# Side-chain recognition between a minibinder and Microvirga nitrate reductase

The target is nitrate reductase from Microvirga, possibly a single domain of it: MRSPVALFGAFLRGTFGLPKPDREAIERVKELARTALRASPETAFAVNEIACNDPGCPGIETVILVMEPGKKTRALKVQKTLDEVTEQDIRAAFDV

The starting binder has 64 residues: PPEDRIDEAAARALASELRELRREYGPGRMSRRIVINFAEIAARAEGESPRFVEAVVRLVFAGQ

Co-folded model of the target and the binder:
Amino acid sequence: MRSPVALFGAFLRGTFGLPKPDREAIERVKELARTALRASPETAFAVNEIACNDPGCPGIETVILVMEPGKKTRALKVQKTLDEVTEQDIRAAFDV
Amino acid sequence: PPEDRIDEAAARALASELRELRREYGPGRMSRRIVINFAEIAARAEGESPRFVEAVVRLVFAGQ
């Protein structure tokens, strides 16, 4: 019989931590970016949330890396969480 | 497959942009873990290669 204290302690150290990014939300943002940019099938996206200090930032923003073969990788920054990013946000970020 | 090679140009391009992000956000926010996360997501889109992730990370942290 495992000791409840020992198991609980391992749980707190090993698995209990900050929320992990929602993989489904990441995939949704990648599809929004593909649509917004009319990206080719060869274009790849990497998406993550990063903490920010900028005025108007809710404390976290979404960064989208656009990797198209033969072109310089672009970083798009949207001052919204993954769940709040819209197609329009991505297009606006790309145009700057 | 017998081809262990990676798209080195893509790795360099991604690493360059991640280094720019580290300058903008600082190493605390654009941590090694975040760099690895970006590289892993990109590698899956490129057909997933642990060597690609390793190359990107090595390039980002070169000279550190």

The site centers on target strands bearing the nonpolar residues Ala44, Ala46, Ile50, Val63, Leu65 and Met67, along with Glu61 and Lys77. A target helix contributes Arg23, Glu27, Lys30 and Arg34, and a loop adds Lys72 and Thr73.

Every complex described here is a computed model, and every binding outcome is a prediction drawn from such models. Each variant carries one or two swaps in the binder and is compared with the parent sequence, the best design up to that point. The starting binder has no reliably modeled position on the target.

1. L14Q and E17H, both in the binder's first helix, make predicted binding weaker. A nonpolar leucine becomes a polar amide, and a negative glutamate becomes a mostly neutral ring. Neither parent nor variant docks reliably, so contacts cannot explain the loss.

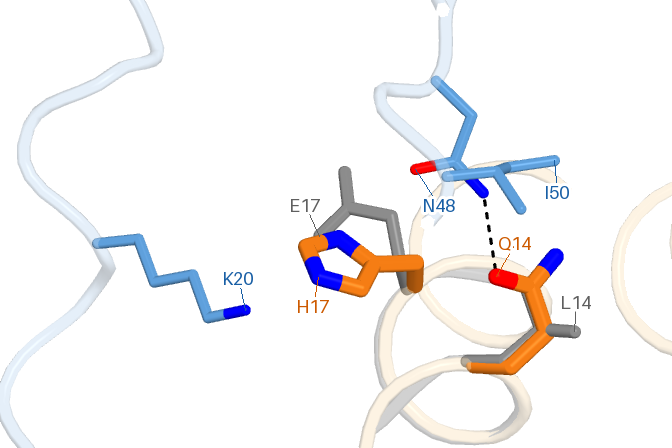
L14Q and E17H near target Lys20, Asn48 and Ile50, with the old binder overlaid on the new pose, old side chains gray, new ones orange and target residues blue. Here and below, any dashes link polar atoms that lie close in one sampled model; the discussion ignores those that don't recur across predictions.

2. With Y25H, also in the first helix, predicted binding is weaker. Histidine keeps an aromatic ring but has less surface and a shorter reach than tyrosine. The binder's placement remains uncertain, and no particular interaction can be held responsible.

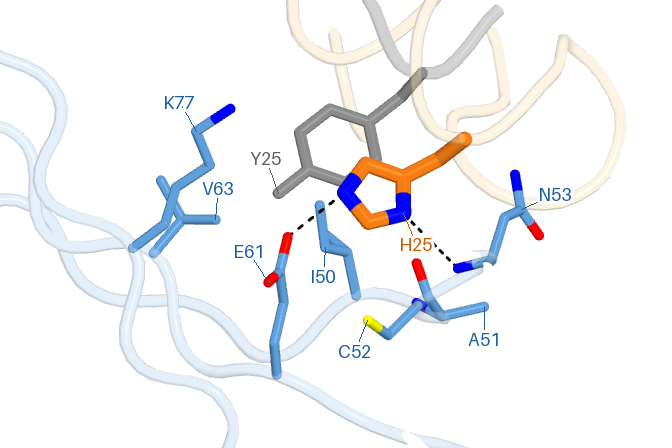
Y25H with target Ile50, Glu61, Val63 and Lys77 among the surrounding residues.

3. Pairing E17M in the first helix with R29F in the following loop gives weaker predicted binding. Both swaps trade a charged side chain for a hydrophobic one. The added nonpolar surface brings no well-defined complex, and the effects of the two swaps cannot be separated.

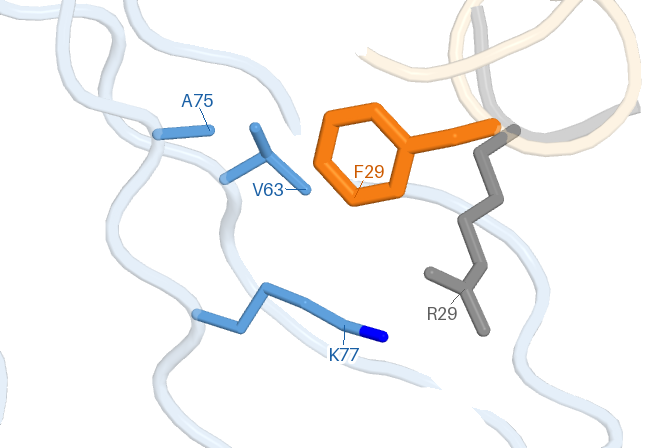
R29F near target Val63, Ala75 and Lys77, with the old binder superimposed on the new pose.

4. The first-helix swaps L21M and Y25V weaken predicted binding. Methionine is more flexible than leucine, while valine lacks tyrosine's ring and hydroxyl and is a relatively poor helix former. Any of these differences might matter, but the models are too uncertain to say.

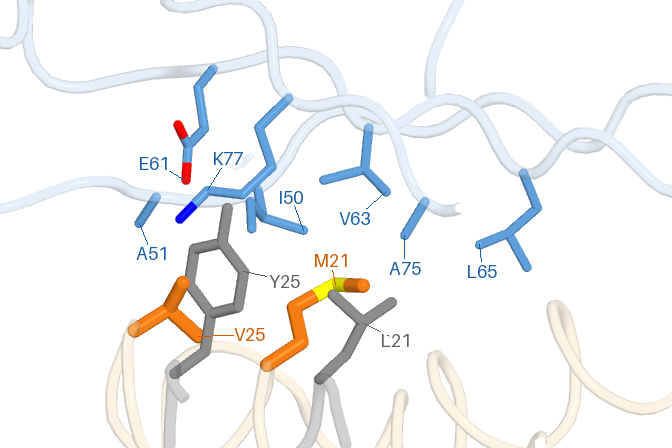
L21M and Y25V beside target Ile50, Glu61, Val63, Leu65 and Lys77.

5. For A45T, in the binder's second helix, predicted binding is weaker. Threonine branches next to the backbone and generally suits a helix less well than alanine, a possible cause in the absence of trustworthy contacts. The starting binder remains the parent sequence.

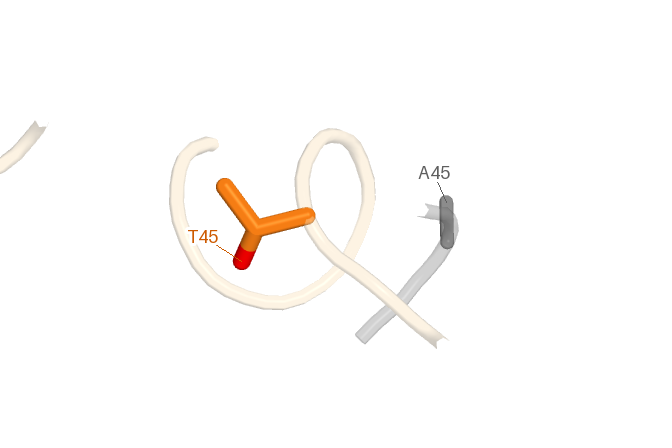
A45T with the old binder overlaid on the new pose and no target residue within drawing distance.

6. A13D in the first helix and A45E in the second make predicted binding far stronger. The binder now takes up a defined position. Its Asp13 lies against target Lys72 and Thr73, hydrogen bonding to both the backbone and the side chain of Thr73. Its Glu45 forms a salt bridge with target Lys30, rests against Ala44 and hydrogen bonds to the backbone of Phe45, although it also approaches the target's negative Glu27. Alanine's methyl group can make none of these polar bonds, so the carboxylates plausibly anchor both helices. Neither swap can take the credit alone, and both enter the parent sequence.

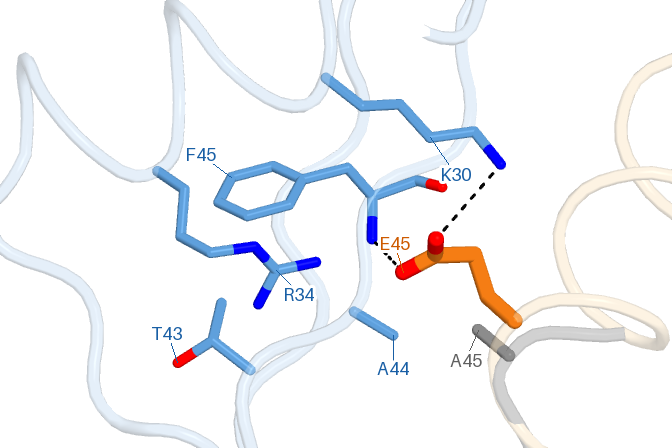
A45E with target Lys30, Arg34, Thr43, Ala44 and Phe45.

7. After E17D, predicted binding is far weaker. In the parent sequence, Glu17 reaches from the first helix to target Thr73; with aspartate, the binder no longer has a dependable placement. Since the charge is unchanged, the likely causes are shorter reach or aspartate's lower preference for helices.

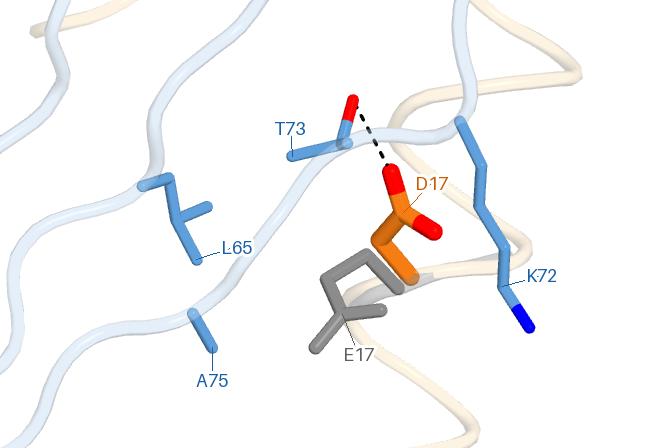
E17D beside target Leu65, Lys72, Thr73 and Ala75.

8. E46L, in the second helix, gives stronger predicted binding. Old and new side chains both sit against target Ala44, whose methyl group is presumably a better partner for leucine than for a carboxylate that needs water. Elsewhere, binder Glu45 is no longer close to the like charge of target Glu27, and binder Ile34 loses its packing against target Ile50. Leu46 is carried forward.

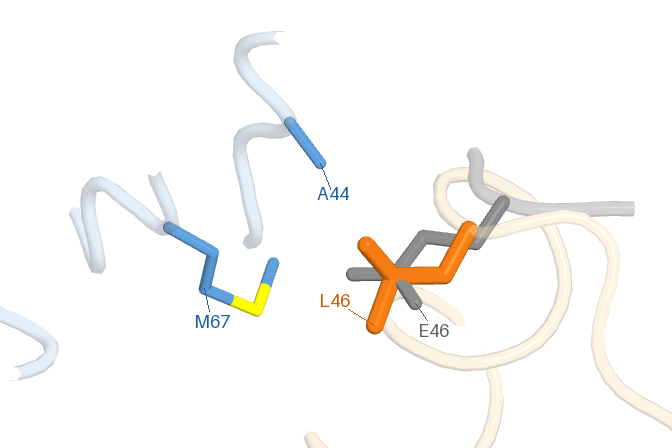
E46L next to target Ala44 and Met67.

9. With A42K, in the second helix, predicted binding is far weaker. Binder Ala42 meets target Met67, and lysine keeps that contact while bringing length and charge to a nonpolar neighbor. Binder Glu45 loses its hydrogen bond to the target's Phe45 backbone, although binder Ile34 regains target Ile50. The larger side chain may disturb the seating of the helix.

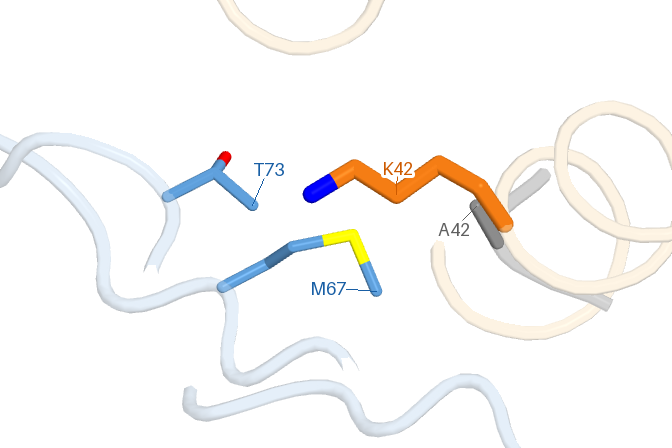
A42K with target Met67 and Thr73.

10. E17W makes predicted binding far weaker. In the current parent sequence, Glu17 touches target Thr73 and forms a salt bridge with target Lys72. Tryptophan spreads across target Thr73 and Ala75 but cannot replace the charge pairing, and binder Asp13, one turn away, stops packing against the target loop. The bulky ring appears to unsettle this polar patch, and a new contact between binder Phe38 and target Ile50 does not compensate.

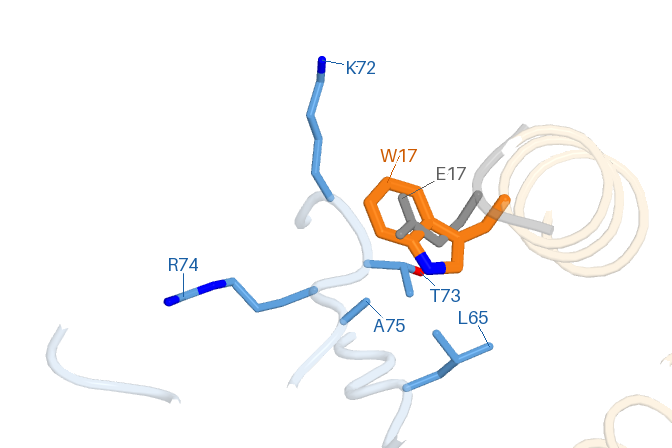
E17W among target Leu65, Lys72, Thr73, Arg74 and Ala75.

11. Combining Y25L with E45M leaves predicted binding far weaker. The parent's Tyr25 nestles among target Ile50, Glu61, Val63 and Lys77 and hydrogen bonds to Glu61. Its Glu45 pairs with target Lys30 and Arg34 and bonds to the Phe45 backbone. Leucine and methionine cannot reproduce these polar interactions, and the variant has no reliable docking position. Both losses probably matter, but their shares are unknown.

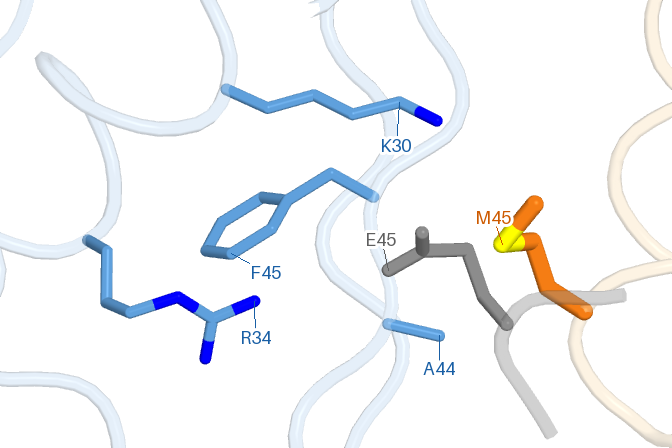
E45M beside target Lys30, Arg34, Ala44 and Phe45.

12. For L18M in the first helix with M30I in the loop, predicted binding is far weaker. Binder Leu18 only grazes target Leu65, as binder Met30 does target Ile50. Each replacement makes fuller contact with the same partner, yet binder Tyr25 parts from target Val63. Closer packing at these positions may come at the expense of the tyrosine's fit, though the contacts only partly explain so large a loss.

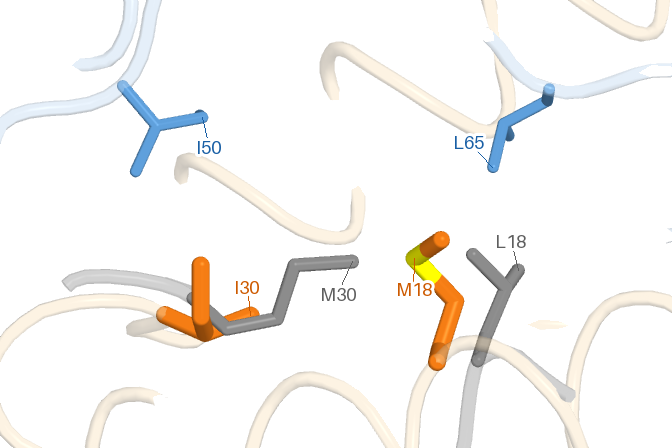
L18M and M30I with target Ile50 and Leu65.

13. E24L, in the first helix, yields far weaker predicted binding. Binder Glu24 forms a salt bridge with target Lys77, whereas leucine can only lie alongside the lysine. Binder Asp13 also loses its hydrogen bonds to target Thr73. New contacts from binder Glu17 to target Arg74 and Ala75, and from binder Leu46 to target Met67, do not make up the difference. The charge pair probably helps align the first helix.

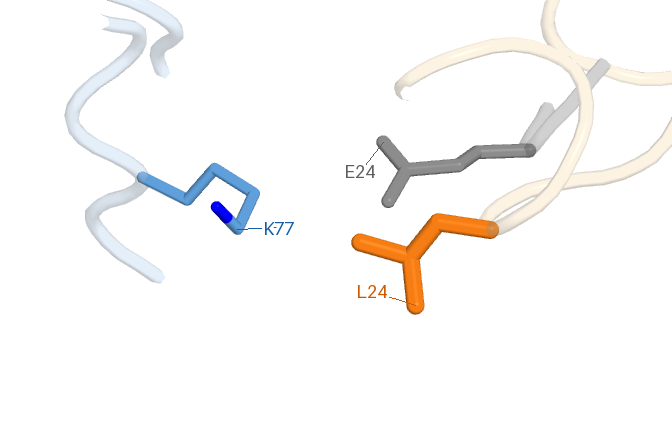
E24L next to target Lys77.

14. When the second helix carries N37Y, predicted binding is far weaker. Binder Asn37 makes only glancing contact with target Asn48, and tyrosine rests against it more fully. Binder Glu17 and Tyr25 gain contacts too, but binder Asp13 loses its packing and hydrogen bonds with target Thr73. A large ring on one helix thus seems able to displace a polar anchor on the other.

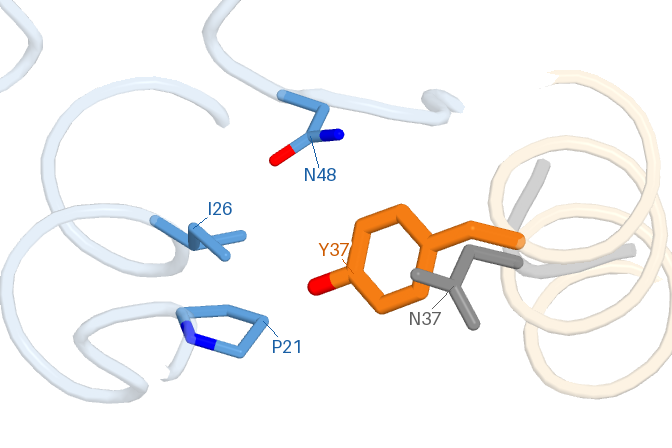
N37Y with target Pro21, Ile26 and Asn48.

15. Y25L together with F38Y makes predicted binding weaker. Binder Phe38, in the second helix, covers target Ala46, Val47, Asn48, Val63 and Leu65. Tyrosine occupies much the same patch and adds hydrogen bonds to the backbone of target Asn48 and Val63. Binder Leu25, however, only skims the surface that Tyr25 fills and cannot bond to target Glu61, while binder Glu45 loses its bond to target Phe45. Removing Tyr25 is a plausible cause, but the effect of F38Y alone is unknown.

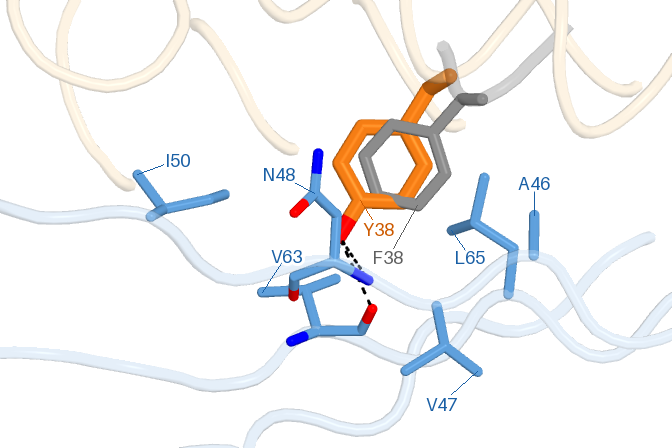
F38Y among target Ala46, Val47, Asn48, Ile50, Val63 and Leu65.

16. With M30Q in the loop and I34A in the second helix, predicted binding is far weaker. The parent's contacts here are light: binder Met30 brushes target Ile50, and binder Ile34 brushes target Asn48 and Glu49. In the variant, the glutamine meets target Cys52, the alanine meets target Ile50, and the binder shifts. Its Leu21 and Phe38 gain packing, while its Tyr25, Arg29 and Glu45 each lose some. Lightly engaged residues may therefore help set the binder's orientation.

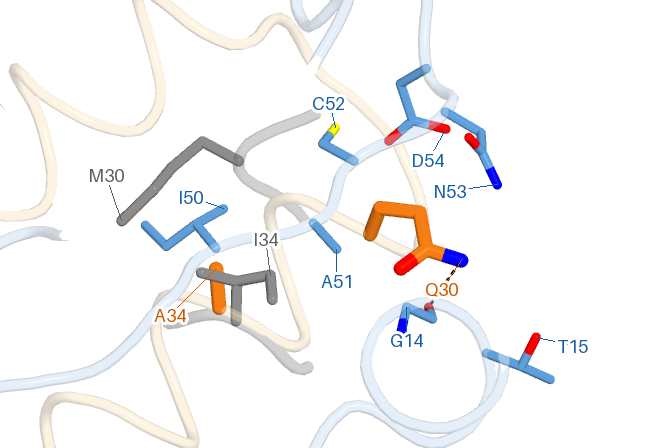
M30Q and I34A near target Ile50, Ala51, Cys52 and Asn53, with the old binder overlaid on the new pose.

17. I41D, in the second helix, makes predicted binding stronger. Binder Ile41 simply rests on target Ala46. Aspartate keeps that contact and adds a salt bridge to target Lys30 and a hydrogen bond to the backbone of target Val47. Binder Ile34 and Phe38 also settle against target Ile50. These gains apparently outweigh bringing both Asp41 and Glu45 of the binder near the target's negative Glu27. Asp41 joins the parent sequence.

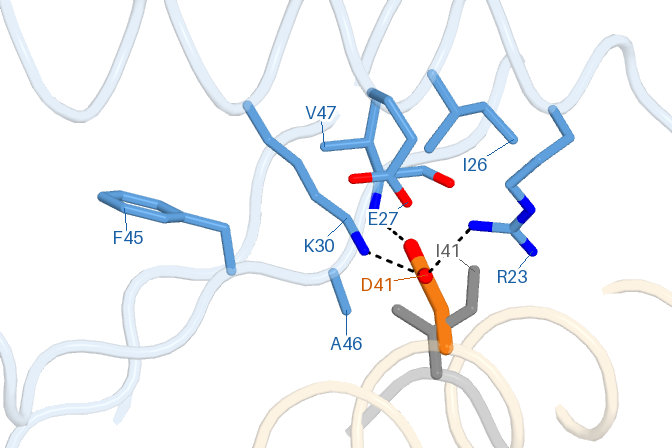
I41D with target Glu27, Lys30, Ala46 and Val47 among the surrounding residues.

18. With E17H on its own, predicted binding is weaker. Like glutamate, histidine lies against target Thr73, and it adds a hydrogen bond to that residue's backbone. Binder Asp13, however, loses its own bond to the Thr73 backbone and its packing against the target loop. The new bond seems a poor exchange, even with added contacts from binder Leu21 and Asn37.

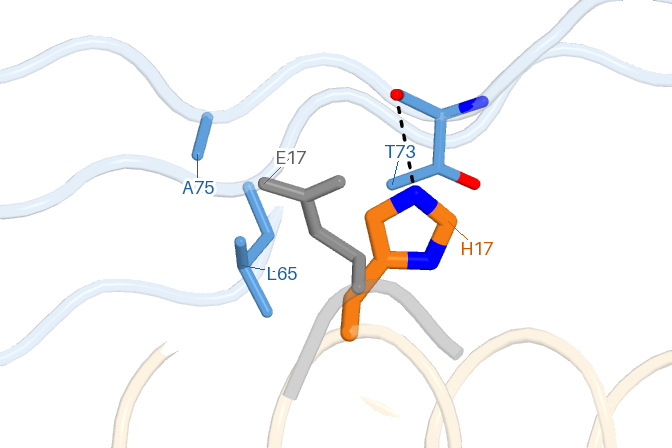
E17H beside target Leu65, Thr73 and Ala75.

The best design overall is variant 17, which carries A13D, I41D, A45E and E46L. Its modeled interface is well defined, and its predicted binding is far stronger than that of the starting binder.

Its sequence is: PPEDRIDEAAARDLASELRELRREYGPGRMSRRIVINFAEDAARELGESPRFVEAVVRLVFAGQ

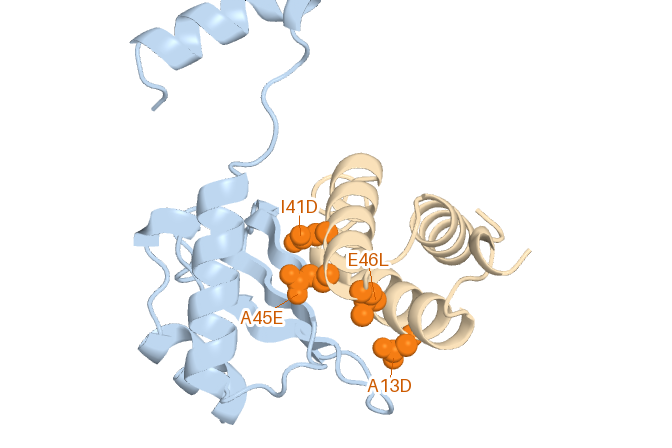
The whole final complex, with the target pale blue, the binder pale orange and side chains that differ from the start shown as orange spheres.

For this target, the predictions favor an aromatic center bordered by well-placed acidic groups. Binder Phe38 and Tyr25 cover the target's strands, with the tyrosine also bonding to target Glu61; every variant that replaces Tyr25 has weaker predicted binding. On the binder's second helix, Asp41 and Glu45 engage target Lys30 and the strand backbone. On its first helix, Asp13 holds the target loop at Thr73, and Glu24 pairs with target Lys77. At binder position 17, glutamate is favored over aspartate, histidine and tryptophan. Nonpolar partners suit the target's Met67 and Ala44, met by a small alanine at binder position 42 and a leucine at 46.

The predictions argue against replacing the charge-paired glutamates with hydrophobic residues, placing lysine at binder position 42, or putting a large ring at 37. They also advise caution with lightly engaged positions such as 18, 30 and 34. Fuller local contact repeatedly comes with weaker predicted binding when the binder's Asp13 or Tyr25 loses part of its hold, so the favored swaps are those that improve the local chemistry while leaving those anchors in place.